# Editing a minibinder against guanylate kinase

The target is guanylate kinase from a Planctomycetota bacterium.

Target sequence: MSNKGRLIVVSGPTASGKSTLWKRLVAHPKVDFSISVTTRGIRKGEVDGEDYIFISKEEFEHRIASEEFLEYATVHTNYYGTLRSSTEASLNAGHDIVLEVDVQGALQLAEYKLPMVSLFVVPPSREILIERLRHRGTETEEQIATRLKAVDAELAFAKDYDYQLVNDDFEKMLTEAISILGYAKESSNG

Starting binder: NKRIDIVIRLIALLKINLEILEMDLRAYQGAGEYEEAAGTRRMMERVRAQIGRLEEELRRLRAQ

In silico complex, binder last:
């Protein structure tokens, strides 16, 4: 009958394209997404409660003290975290649950020794990341250099993930992820 | 030791994050955004504590 579900851990730097991957994965049966909690401000096109749960730093810190997070991390000047309750509910139902987390969070999740598949999404080139960092035009060369160091430090953990996905062609990457996870075309055969 | 390597890289990543927080703290202070500065300081204290615990773990692992 049903086996325990798995943690599907997805990491990767900004502009890697990981944020749209989960939406396609949850189209498969028994695959859920854990909506992350963050302290950053909501951006144009985002919906509170769908993309993230947006809260203040003070509220986040209260939830840390209440042990509400399965994992959390400080990324730049904001917190990001995964709620324990939603993750446990999906796993207990025998569903896989997709967690978009920083590399710090992925290391925390690995400590639980739960069934897990980890995917690291890399962008096609470092030049794309550099161009995104320079887009705002207000940062000093020192600030850009420090952010690049952070990206490089994050990328150095890619080798510790089960799989690395290159997002050059999103549909090709998605097909690869589906194959890795074993979600191949259940509905096509019925 | 695989754990030693992970801890070393995690400390390095956290120290870079602390550099980013320090830059943003200075920007908030210069702009008079004192609530944002206070929140940033609390985050920095948390990251420093995390680094400290990892450094202690690293010492224990190396003594084995």

All structures and binding outcomes here are computed predictions, not measurements.

## The binder's two helices

In helix 1, binder R9 pairs with target D160, hydrogen-bonds to A156's backbone, touches F157 and lies near positive K159. Which direction does predicted binding move with R9S?

It stays about flat, so the starting design remains the running best. Serine keeps only the F157 contact. Relief from repulsion by K159 may offset the lost bonds.

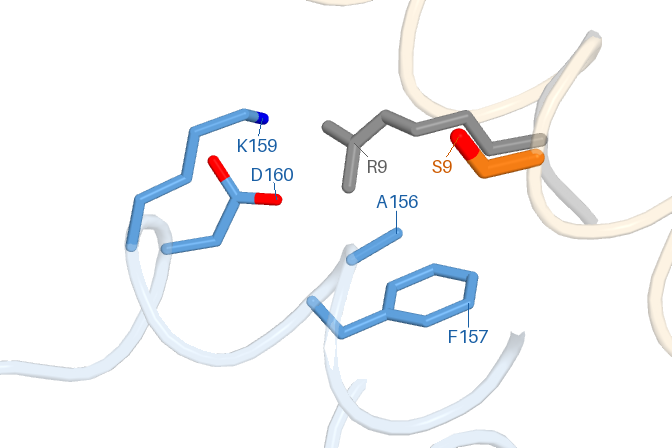
R9S beside target A156, F157, K159 and D160, with the old side chain gray, the new one orange and target residues blue. Here and below, any dashes link polar atoms that lie close in one sampled model; the description keeps to bonds found in a majority of the models.

In helix 2, binder R46 rests against target Y79 and hydrogen-bonds to it. Is R46K expected to increase affinity?

No, a decrease is expected. Lysine gains a salt bridge with target E61 but loses the Y79 hydrogen bond, and other contacts shift. Charge alone apparently cannot replace arginine's broad guanidinium group.

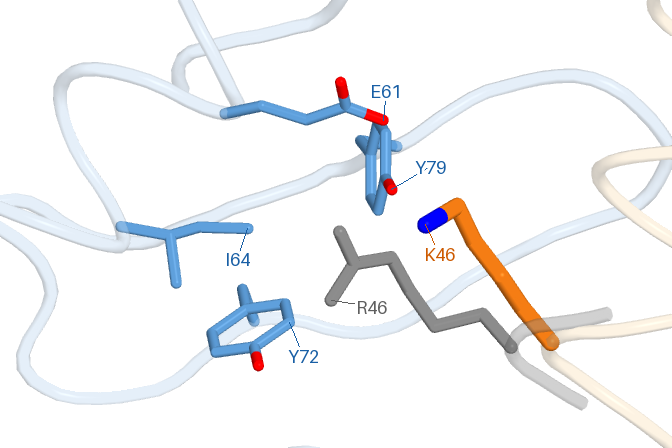
R46K near target E61, Y72 and Y79.

Binder M23, in helix 1, lies against target Q143 and T146, while R46 engages Y79. How is predicted binding affected by M23P/R46N?

Negatively. Asparagine hydrogen-bonds to Y79 without packing against it, and proline makes no lasting contact and may distort the helix. Either edit could be responsible.

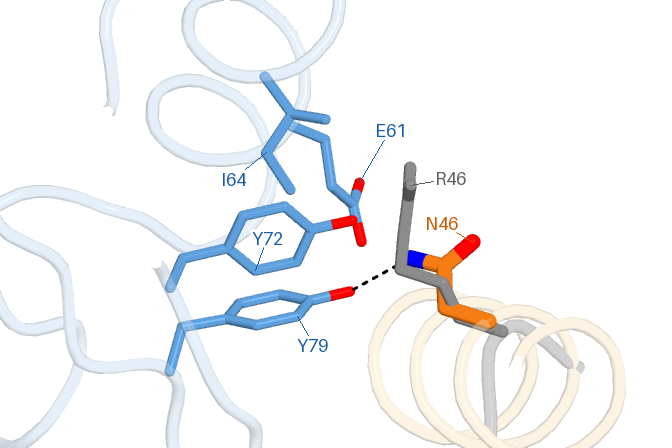
R46N near target E61, Y72 and Y79.

Helix 1 residues I6 and L21 touch target L107 and T77, respectively. Does I6T/L21R weaken or strengthen the modelled association?

It weakens it greatly. Threonine loses L107, and arginine leaves T77 and only grazes target H76. Giving up two hydrophobic contacts at once probably explains the drop.

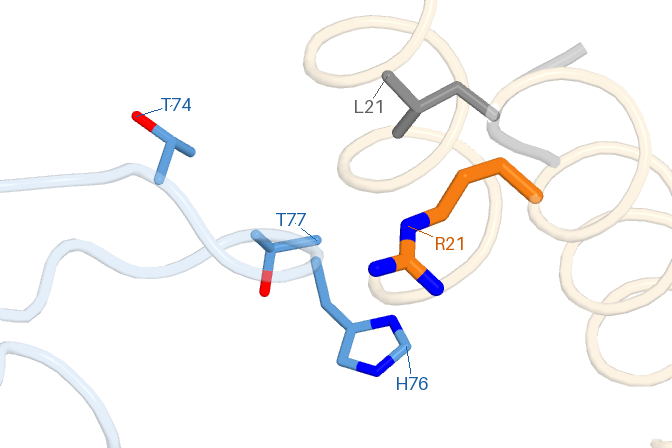
L21R near target T74, H76 and T77.

## Around target H76, Q104 and E61

Binder I20, in helix 1, touches target H76 and T146. In which direction, if any, does I20F change predicted binding?

Upward, and this mutant becomes the running best. Phenylalanine keeps both contacts and adds target R147 and A150, while binder D24 gains a hydrogen bond to target T77. The ring seems to fill space that isoleucine left empty.

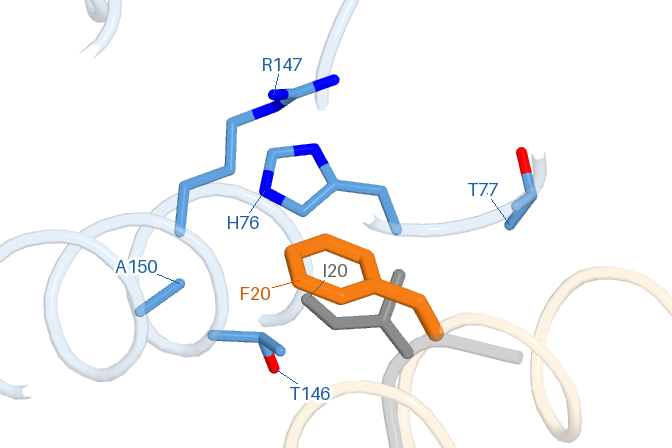
I20F among target H76, T146, R147 and A150.

In helix 1, binder L13 touches target Q104, A153 and F157, while R46 now hydrogen-bonds to both Y72 and Y79. True or false: L13F/R46F strengthens predicted binding.

False; it gets much weaker. Binder F13 adds target D102, V103 and E154 but loses F157. Binder F46 lies against Y72, T74 and Y79 without hydrogen bonds. Those missing bonds, or a bulky ring beside acidic residues, may outweigh the extra contacts.

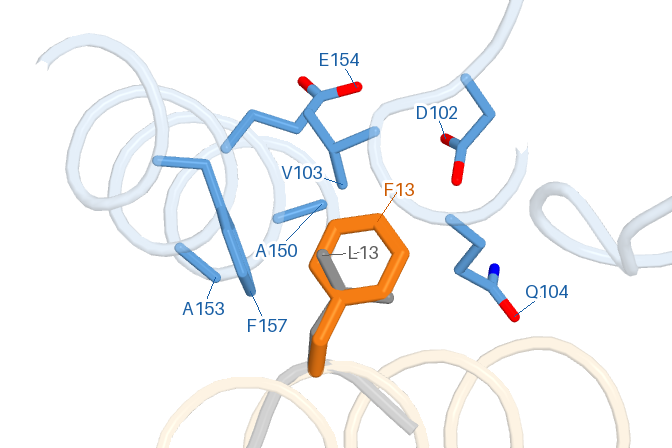
L13F near target D102, Q104, E154 and F157.

Binder R42, in helix 2, leans on target E61 and forms a salt bridge with it. Which way does R42G move predicted binding?

Downward. Glycine has no side chain to reach E61 and tends to loosen helices, both plausible costs.

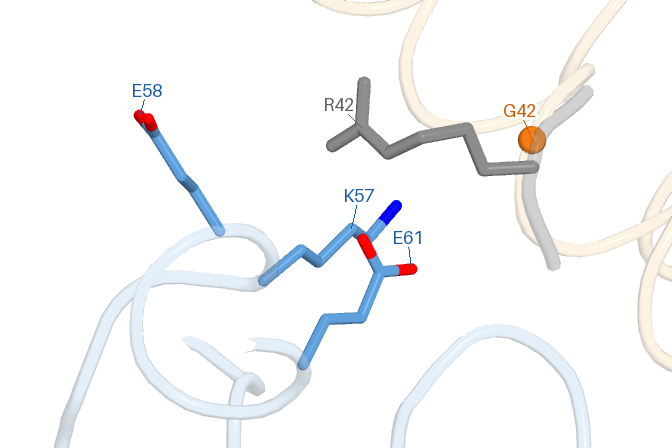
R42G near target K57, E58 and E61.

## Around target K57 and T77

Binder D24, in helix 1, hydrogen-bonds to target T77. M43, in helix 2, touches target K57, T74, T77, N78 and Y79. Is D24E/M43Q expected to increase affinity?

Yes, and both edits join I20F in the running best. The longer glutamate keeps T77 and adds a salt bridge to K57. Glutamine touches fewer residues but hydrogen-bonds to K57 and T74. This polar patch seems to reward polar partners, though the credit cannot be divided.

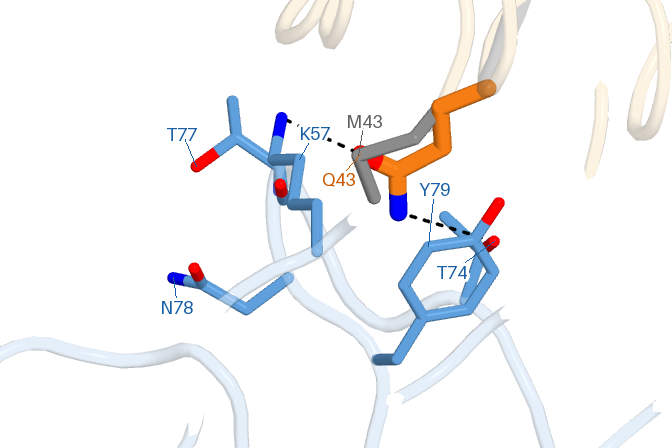
M43Q near target K57, T74, T77 and Y79.

Binder F20 sits against target H76, T146, R147 and A150, and neighboring L21 against T77. What does F20Y/L21E do to predicted binding?

It lowers it sharply. Tyrosine hydrogen-bonds to target E139 and R147 but leaves A150, and glutamate still touches T77. A shifted ring or a charge without a partner could cost more than the new bonds supply.

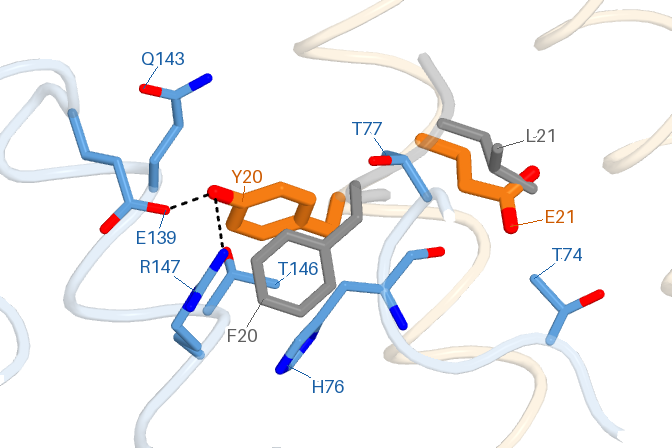
F20Y/L21E near target H76, T77, E139 and R147.

Binder R26, in helix 1, pairs with target E142, while Q43 hydrogen-bonds to K57 and T74. Does R26H/Q43R weaken or strengthen the modelled association?

It weakens it. Histidine loses E142. Arginine gains a salt bridge with target E61 but gives up both hydrogen bonds and brings positive charge close to K57, which may be unfavorable.

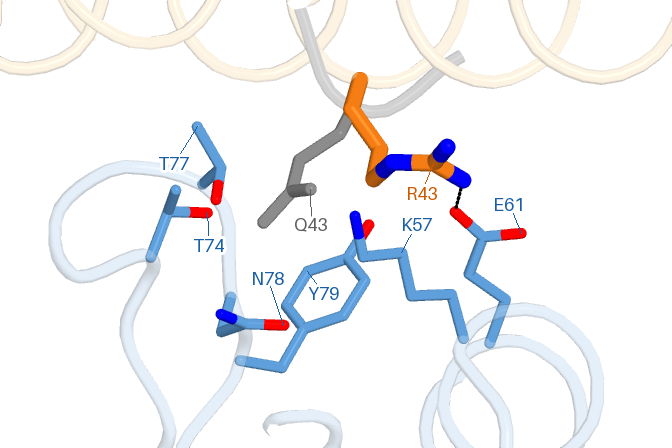
Q43R near target K57, E61, T74 and Y79.

Binder R42 pairs with target E61, next to Q43 with its bonds to K57 and T74. Which way, if any, does predicted binding shift with R42K/Q43L?

Downward. Lysine preserves the salt bridge, whereas leucine touches target T74 and Y79 but cannot hydrogen-bond through its side chain. That casts suspicion on Q43L without isolating it.

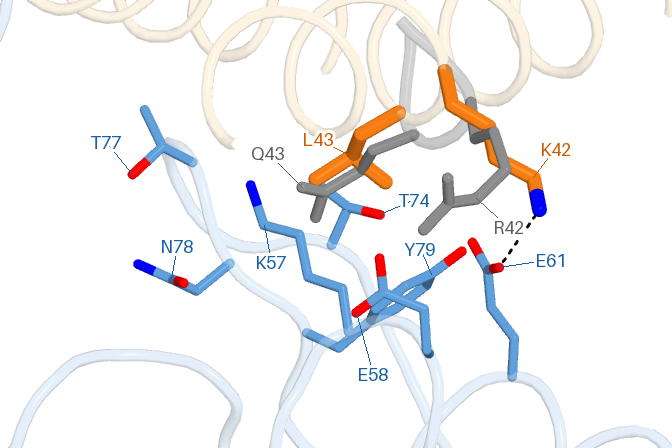
R42K/Q43L near target K57, E61, T74 and Y79.

Binder E24 and R42 form salt bridges with target K57 and E61, respectively. True or false: E24D/R42N strengthens predicted binding.

False; it gets weaker. The shorter aspartate keeps target T77 but misses K57, and asparagine finds no stable partner. Losing both salt bridges is the likely cause.

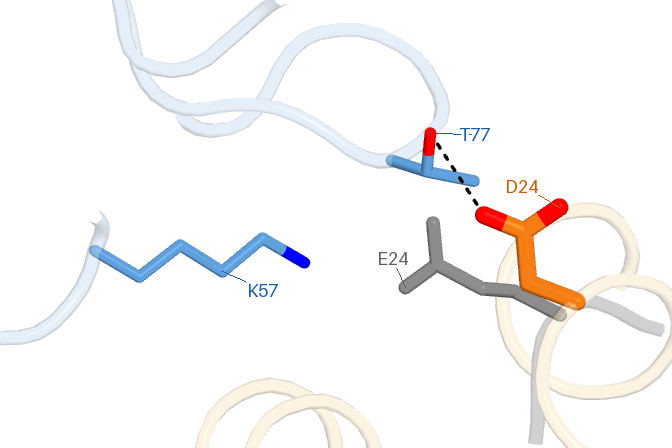
E24D beside target K57 and T77.

## Around target L107, F157 and T77

Binder I6 touches target L107, and R42 pairs with E61. Where does predicted binding go with I6P/R42L?

Far downward. Proline loses L107, merely brushes target F157 and D160, and may disturb helix 1. Leucine touches E61 without a salt bridge. Binder R46 now pairs with E61, apparently without making up the loss.

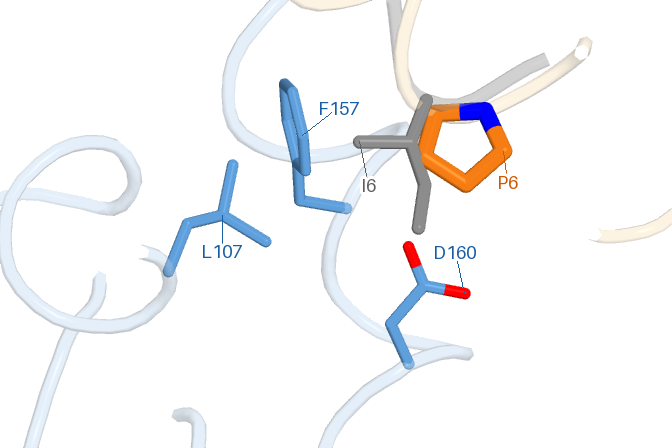
I6P near target L107, F157 and D160.

In the running best, binder L13 touches only target Q104, and R26 pairs with E142. Is L13M/R26E expected to increase affinity?

No; little change is expected, and neither edit is kept. Flexible methionine adds target A153, E154 and F157, while glutamate loses E142. The effects may cancel, or both may be small.

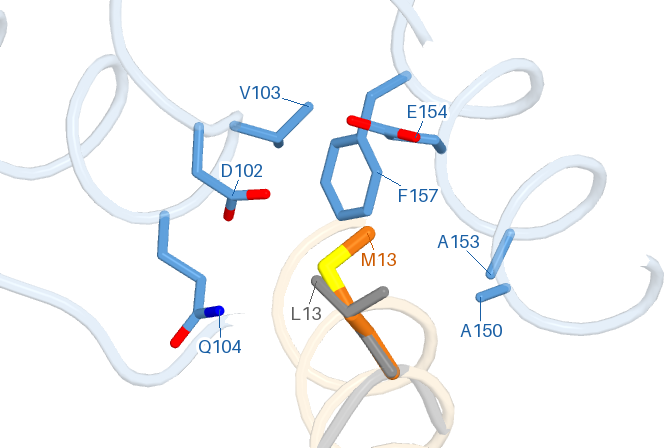
L13M near target Q104, A153, E154 and F157.

Binder L21 rests on target T77. How is predicted binding affected by L21E alone?

Negatively. Glutamate still touches T77, but binder N17 loses its packing against target T74, and Q43 its hydrogen bond there. A charge at position 21 seems to unsettle this patch. The drop is smaller than with F20Y/L21E, suggesting that tyrosine added a cost in that mutant.

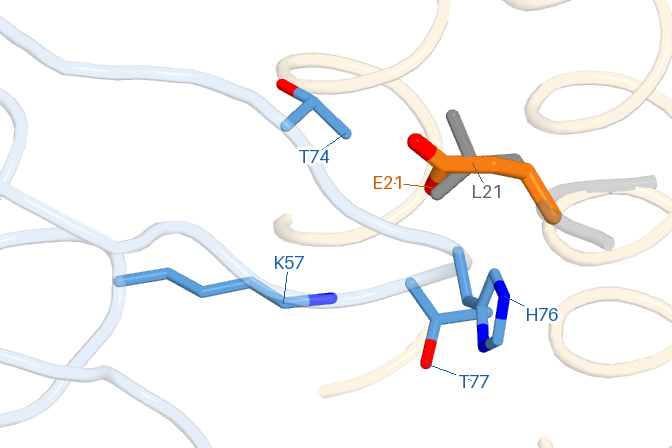
L21E near target T74, H76 and T77.

## The whole interface

The best design carries I20F/D24E/M43Q and is predicted to bind far better than the starting binder, with a confidently modelled interface.

Final binder: NKRIDIVIRLIALLKINLEFLEMELRAYQGAGEYEEAAGTRRQMERVRAQIGRLEEELRRLRAQ

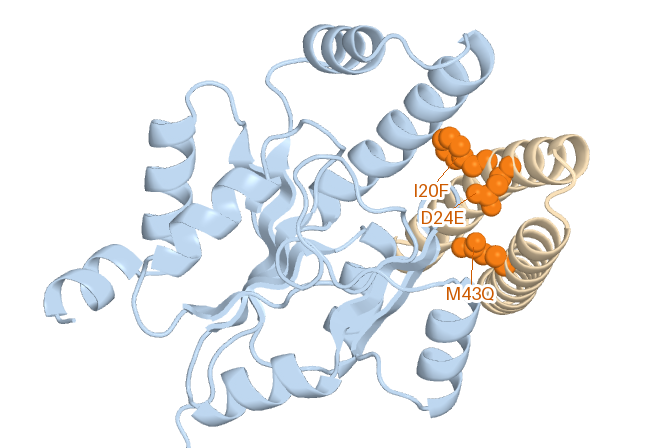
The final complex, with the target pale blue, the binder pale orange and the changed side chains as orange spheres.

Along binder helix 1, the predictions favor phenylalanine at 20 against target H76, T146, R147 and A150, and leucine at 21 against T77. They also appear to favor hydrophobic residues at 6, 13 and 23, though these change only in paired edits. Position 9 tolerates serine, and binder N17, never edited, hydrogen-bonds to the target backbone at T74 and H76.

At the polar patch, they favor glutamate at 24 together with glutamine at 43, both reaching target K57, plus arginine at 42 for E61 and at 46 for Y79. They argue against charge at 21, glycine at 42 and lysine at 46. On evidence from paired edits only, they also discourage helix prolines, aromatic rings at 13 or 46, tyrosine at 20, and arginine or leucine at 43.